The target is a bacterial Pleckstrin homology domain-containing protein from Mycobacteriales, and the sequence shown may be one domain of it. Its binding site combines a helical patch rich in tryptophan, leucine and proline with neighbouring strands and loops, which offer more nonpolar side chains, a histidine and exposed backbone.

Target sequence: MQTRLRYERWFLPLSVPLGLGPRHSEVRVDDDNLRVRMGWGFAADIPLSSIKGAAPSNRPVTGWGVHGFGGDWLVNGSSRGIVELNIDPKARARVLGVPLPLKRLRISVVEPEALIHALTRP

The starting design, a helical minibinder of 63 residues: SKEFFLSPEGKRLGREAGRLMRAVYRKNHKSKKKMHQFVSAFADFLSNGLDIRKAIRDLKALL

Predicted structure:
Amino acid sequence: MQTRLRYERWFLPLSVPLGLGPRHSEVRVDDDNLRVRMGWGFAADIPLSSIKGAAPSNRPVTGWGVHGFGGDWLVNGSSRGIVELNIDPKARARVLGVPLPLKRLRISVVEPEALIHALTRP
Amino acid sequence: SKEFFLSPEGKRLGREAGRLMRAVYRKNHKSKKKMHQFVSAFADFLSNGLDIRKAIRDLKALL
């Protein structure tokens, strides 16, 4: 299963020249992992066995692109289509080139329901 | 407003920020202190209202 990060139109003239645009974004579920990428700004390969929950998020968006601390990250080009993932044991992410822990991830995706179904199947 | 980034000036500033970001990284990627400053400035920009003019000033200060 493969989808993409969701981007607002107004964010493209900013995100694209910053290397965070949709051309280098990826949300992919394979046999063992969920892969998430936003250009050079975020990358994670999250074991499916570590994903303990996947659900729509309706909390207000607090930042754009890559925002977070303490293992709790928001990776978004949009305030819409946000999926929240709970990750235990912690995964590793690269955030602006820095390896950091990942316990909770919110991402804006083009197909949030398809992603949730792919992550909550057997 | 966020639609500012669709204007010709917003697009120009986005391109300028991109050029500066790449230049700062190229010059400073081996300096732990400078890279921390770069990452902090970028994170602040993304979290605090996308003040592109401040981001450009902060990036220029790191060249």

Nothing here is measured: every structure and every effect on binding is a model's prediction. Each variant mutates the running best, initially the starting design, and is compared with it.

## Variant 1: G18F

Q: Binder Gly18, in helix 2, just grazes target Pro17 and Leu18. Could G18F weaken the interaction?

A: Yes, it is predicted to weaken it greatly, and it is dropped. No reliable bound structure emerges. A phenyl ring probably cannot fit where glycine lets the helix approach the target.

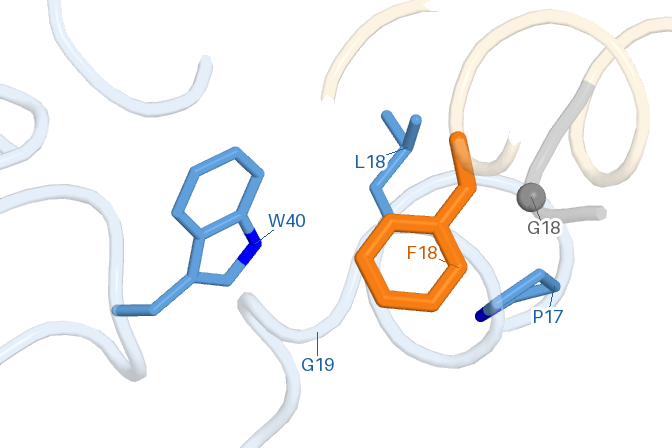
G18F near target Pro17, Leu18 and Trp40, with the old residue gray, the new one orange and the target blue. Here and below, any dashes link polar atoms that lie close in one sampled model; the text goes by what most predictions agree on, which may be fewer bonds.

## Variant 2: F42I+F45Y+L50I

Q: Binder Phe42 rests against target Leu18, Leu20, Trp40 and Leu96, Phe45 against target Leu14, and loop residue Leu50 against target Trp10, Leu14 and Trp64. Is F42I+F45Y+L50I affinity-enhancing, affinity-reducing or neutral?

A: Strongly affinity-reducing in the model, so it is discarded. Ile42 makes no lasting contact, Tyr45 only skims the target, and Ile50 keeps just target Trp10. Lost hydrophobic packing is the likely cause, though no mutation can be singled out.

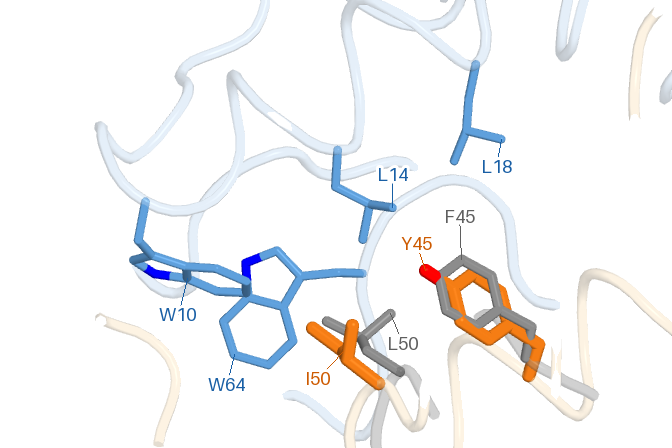
L50I and F45Y beside target Trp10, Leu14, Leu18 and Trp64.

## Variant 3: F5V+R22L+F38Y

Q: Binder Phe5 covers target Trp10 and Leu14, Arg22 hydrogen-bonds to the backbone of target Pro17, and Phe38 meets target Trp40. Does F5V+R22L+F38Y send binding up, down or leave it flat?

A: Predicted binding goes far down, and the starting design stays. The binder cannot be placed with confidence. Valine offers less surface than phenylalanine, and leucine's side chain cannot donate a hydrogen bond, so both may contribute.

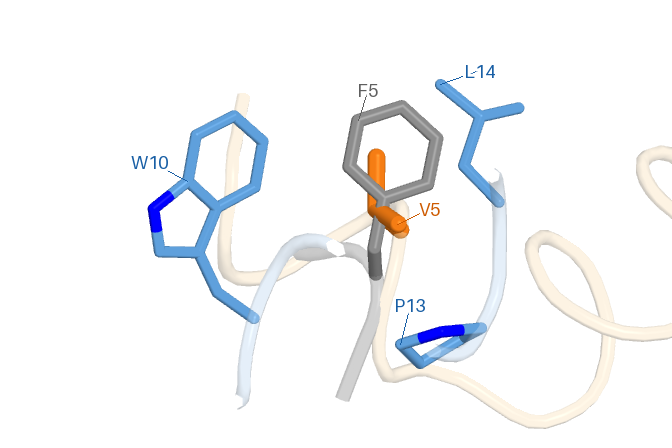
F5V beside target Trp10, Pro13 and Leu14.

## Variant 4: F5W+G18D+S47M

Q: Binder Phe5 and Gly18 face the target's helical patch, while binder Ser47 touches and hydrogen-bonds to target His67. What is the impact of F5W+G18D+S47M on binding strength?

A: Computed binding strength decreases sharply, and the variant is set aside. There is no dependable pose to inspect. One plausible cause is that Asp18 forces bulk and charge against a nonpolar surface.

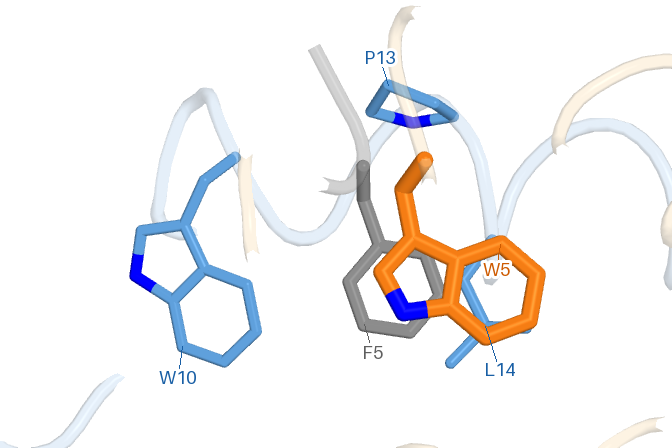
F5W beside target Trp10, Pro13 and Leu14.

## Variant 5: K2I+F38Y+F45Q

Q: Binder Lys2, Phe38 and Phe45 lean on target Trp10, Trp40 and Leu14, respectively. What's the verdict on K2I+F38Y+F45Q?

A: Neutral: predicted binding is about the same, so the running best stands. Ile2 keeps target Trp10, Tyr38 shifts to target Leu96, Gln45 disengages, and binder Ser47 loses its hydrogen bond. New contacts from binder Arg15, Tyr25 and Met35 may offset the losses.

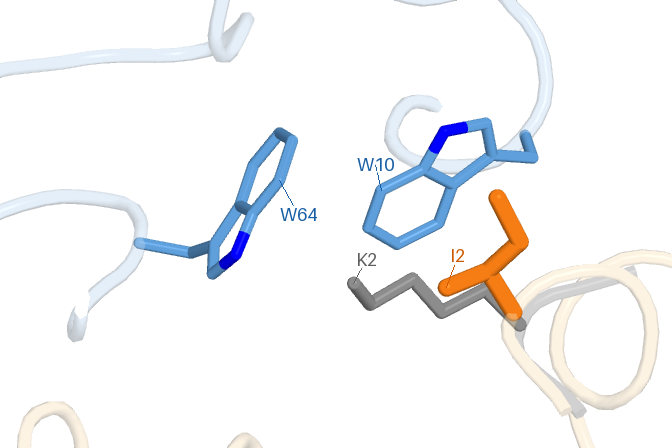
K2I beside target Trp10 and Trp64.

## Variant 6: K2Y+F45N+S47A

Q: Binder Lys2 lies against target Trp10, Phe45 against target Leu14, and Ser47 bonds to target His67. Could K2Y+F45N+S47A weaken the interaction?

A: Yes, a large weakening is predicted, and it is not kept. Tyr2 and Ala47 retain their partners, but the hydrogen bond goes and Asn45 loses contact. Variant 5 tolerates similar losses, so they explain little. Here binder Leu50 also leaves target Leu14, which may matter more.

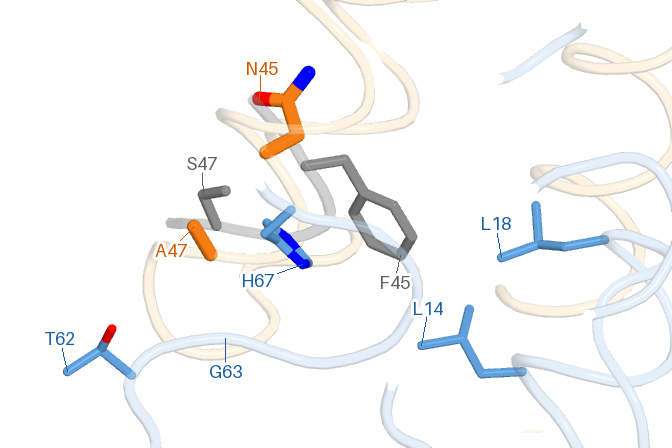
S47A and F45N with target Leu14, Leu18, Thr62, Gly63 and His67.

## Variant 7: L46Y

Q: Binder Leu46, in helix 3, touches target Trp64, and their backbones share a hydrogen bond. Is L46Y affinity-enhancing, affinity-reducing or neutral?

A: Affinity-enhancing by prediction, and it becomes the running best. Tyr46 keeps both interactions and also reaches target Leu14 and Leu18. The larger ring probably fills space that leucine leaves empty. Elsewhere, binder Tyr25, Met35 and His36 gain contacts, while Met21, Phe42 and Phe45 lose some.

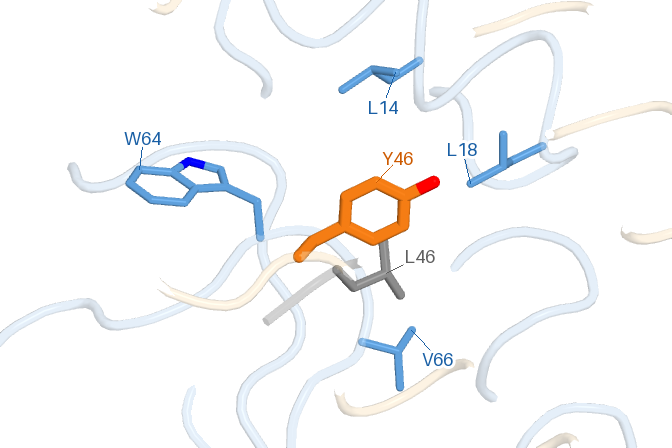
L46Y among target Leu14, Leu18, Trp64 and Val66.

## Variant 8: K2P+Y46F+S47G

Q: Binder Lys2 meets target Trp10, Tyr46 meets target Leu14, Leu18 and Trp64, and Ser47 now only brushes target Thr62, Gly63 and His67. Up, down or flat for K2P+Y46F+S47G?

A: Up, the model predicts, and all three mutations are carried forward. Phe46 nestles among target Phe11, Leu18, Leu20, Trp64, Gly65 and Val66, with its backbone bond intact. Pro2 and Gly47 keep the same neighbours. Losing the hydroxyl may let the ring settle deeper into a nonpolar pocket, although that mutation is not tested alone.

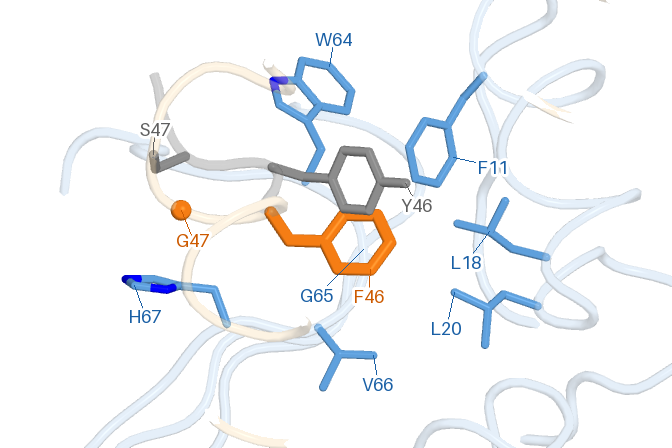
Y46F and S47G with target Phe11, Leu18, Leu20, Trp64, Val66 and His67.

## Variant 9: L6Q+F38L+V39I

Q: Binder Leu6 touches target Trp10 and Pro13, Phe38 spans target Trp40 and Leu96, and Val39 meets target Val95, Leu96 and Val98. How does L6Q+F38L+V39I affect binding strength?

A: Modelled binding strength decreases, so it is dropped. Gln6 loses target Pro13 and Leu38 loses target Trp40, while Ile39 keeps its partners. Binder His36, Phe42 and Ala43 also shed contacts, suggesting that several small losses add up.

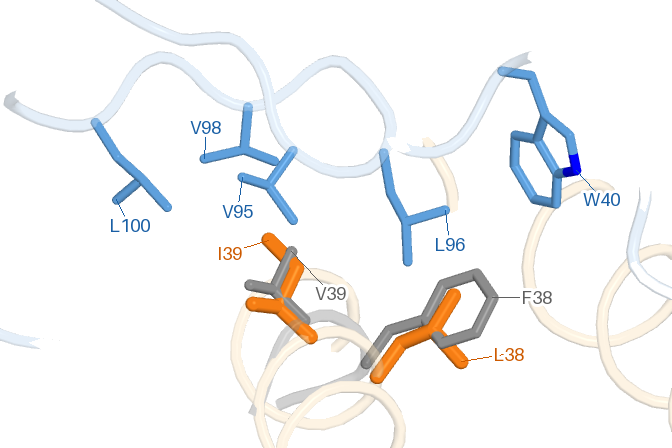
V39I and F38L beside target Trp40, Val95, Leu96 and Val98.

## Variant 10: P2K

Q: Binder Pro2, at the start of helix 1, sits against target Trp10. What's the verdict on P2K?

A: Neutral, with little change in expected binding, so Pro2 stays. Lys2 reaches target Trp64 as well as Trp10, but this added contact apparently contributes little.

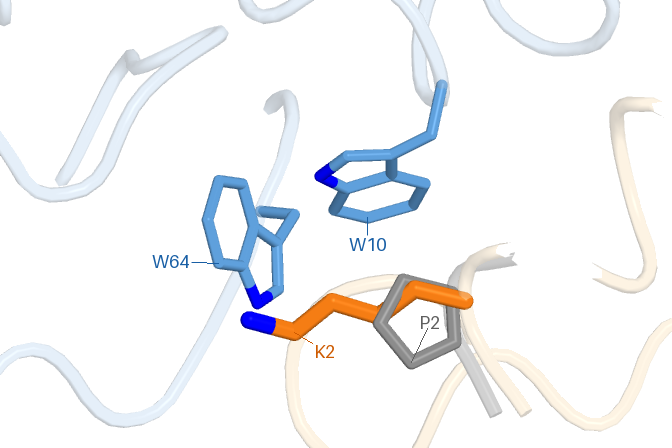
P2K beside target Trp10 and Trp64.

## Variant 11: M35W+G47S+L50V

Q: Binder Met35 touches target Val98, Gly47 skims the region of target His67, and Leu50 bridges target Trp10, Leu14 and Trp64. Could M35W+G47S+L50V weaken the interaction?

A: Yes, the predicted loss is large, and the running best stands. Trp35 meets target Trp40 and Leu96, bonding to the latter's backbone, and Ser47 touches target His67. However, Val50 loses target Leu14, and binder Phe38, Phe45 and Phe46 all lose packing. The new contacts seem unable to repay a disturbed hydrophobic core.

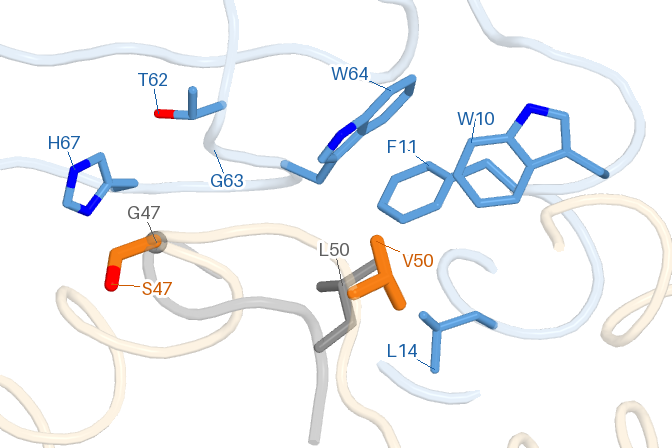
L50V and G47S with target Trp10, Leu14, Trp64 and His67.

## Variant 12: P2K+G14S+A43N

Q: Binder Pro2 meets target Trp10, and Gly14 grazes the target's helical patch. Binder Ala43 touches target Trp73 and bonds through its own backbone to target His67. How would you classify the effect of P2K+G14S+A43N on affinity?

A: Affinity-enhancing in the model, making this the running best. Ser14 fits against target Leu14 and Pro17. Asn43 keeps the backbone bond and adds hydrogen bonds to target His67 and the backbone of target Gly68. Lys2 again reaches target Trp64, but P2K alone is neutral, so the gain probably comes from G14S, A43N or both.

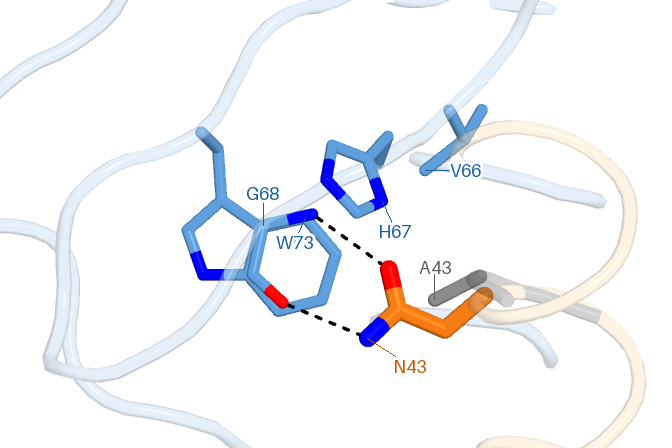
A43N beside target Val66, His67, Gly68 and Trp73.

## Variant 13: F42Y

Q: Binder Phe42 now lies among target Leu20, Gly41, Val66, Val95 and Leu96. Up, down or flat for F42Y?

A: Predicted binding is flat, and Phe42 stays. Tyr42 keeps those contacts and hydrogen-bonds to the backbone of target Gly41. That bond may only repay the cost of removing water from the hydroxyl.

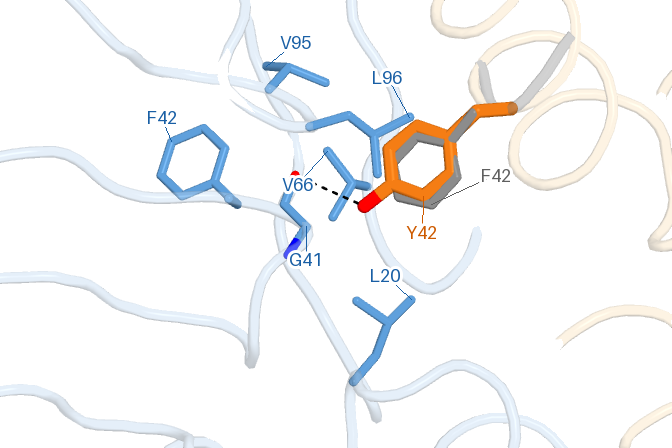
F42Y among target Leu20, Gly41, Val66, Val95 and Leu96.

## Variant 14: K2I

Q: Binder Lys2 lies along target Trp10 and Trp64. What does K2I do to binding strength?

A: Computed binding strength is essentially unaffected, and Lys2 remains. Ile2 touches only target Trp10, suggesting that neither lysine's charge nor its reach is needed.

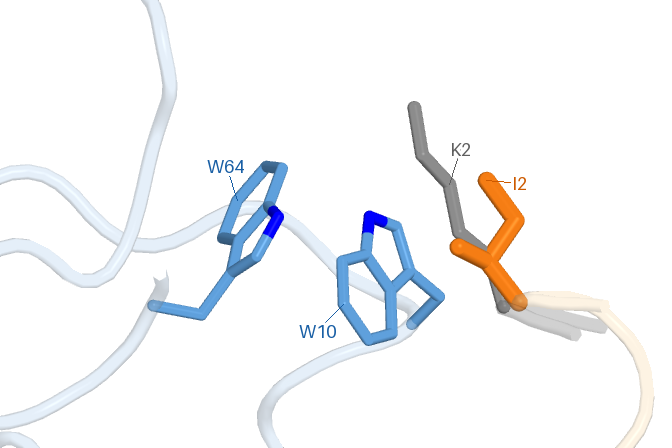
K2I next to target Trp10 and Trp64.

## Variant 15: N43D

Q: Binder Asn43 hydrogen-bonds to target His67 and the backbone of target Gly68. What's the verdict on N43D?

A: Neutral by prediction, so Asn43 is retained. Asp43 makes the same contacts. Both side chains offer an oxygen that accepts hydrogen bonds, which probably matters more than charge.

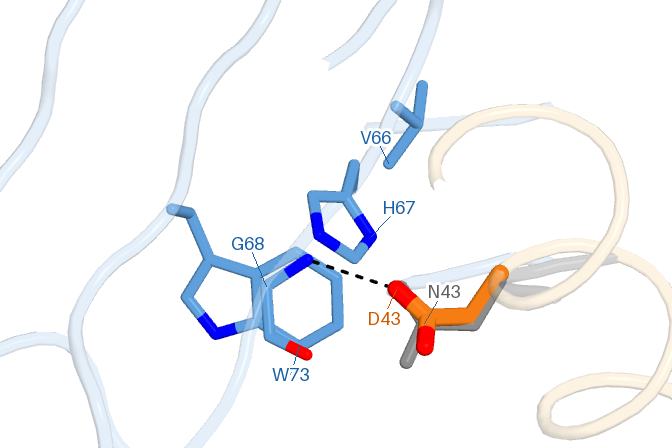
N43D beside target Val66, His67, Gly68 and Trp73.

## Variant 16: K2P+L6T+I56L

Q: Binder Lys2 touches target Trp10 and Trp64, Leu6 touches target Trp10 and Pro13, and Ile56, in helix 4, has no lasting target contact. Could K2P+L6T+I56L weaken the interaction?

A: Unlikely; binding is predicted to stay similar, and the running best is unchanged. Pro2 and Thr6 keep only target Trp10, and Leu56 stays off the interface. The lost contacts appear dispensable.

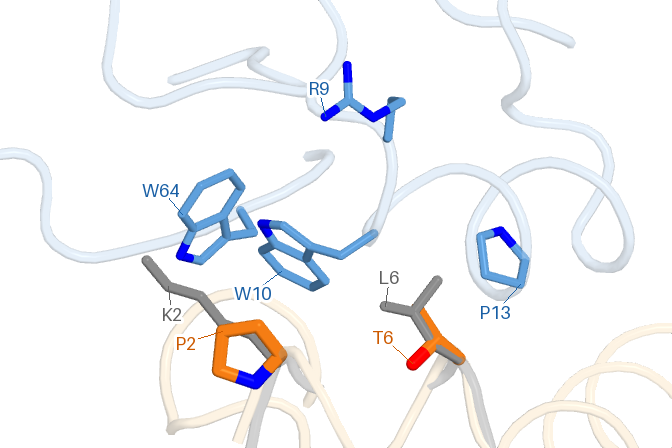
L6T and K2P with target Arg9, Trp10, Pro13 and Trp64.

## The overall best and its interface

Variant 12 is the overall best, with far better predicted binding than the start and a confidently modelled interface. Its net mutations are G14S+A43N+L46F+S47G.

Final sequence: SKEFFLSPEGKRLSREAGRLMRAVYRKNHKSKKKMHQFVSAFNDFFGNGLDIRKAIRDLKALL

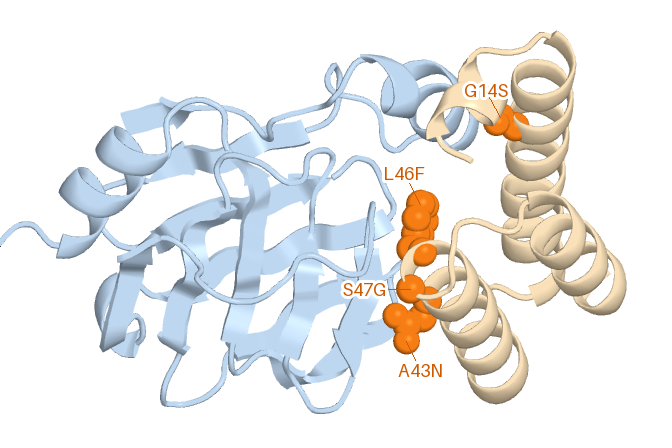
The final complex, with the target pale blue, the binder pale orange and side chains that differ from the start as orange spheres.

The predictions favor a hydrophobic core built around binder helix 3. Position 46 does best with an aromatic ring and pairs its backbone with target Trp64. Position 42 takes phenylalanine or tyrosine against target Leu20, Val66 and Leu96, supported by binder Phe38 and Val39. Binder Phe5 and Leu50 cover target Trp10 and Leu14. Leucine looks safest at 50, since variants that lose its contact with target Leu14 fare far worse, though all carry several mutations.

Around this core, the best design has small residues at binder positions 14 and 47 and a hydrogen-bond acceptor at 43, where asparagine and aspartate both suit target His67 and Gly68. Binder position 2 tolerates lysine, proline or isoleucine. The predictions argue against bulk at binder position 18 and, less directly, against shrinking core side chains or gaining hydrogen bonds at the expense of hydrophobic packing.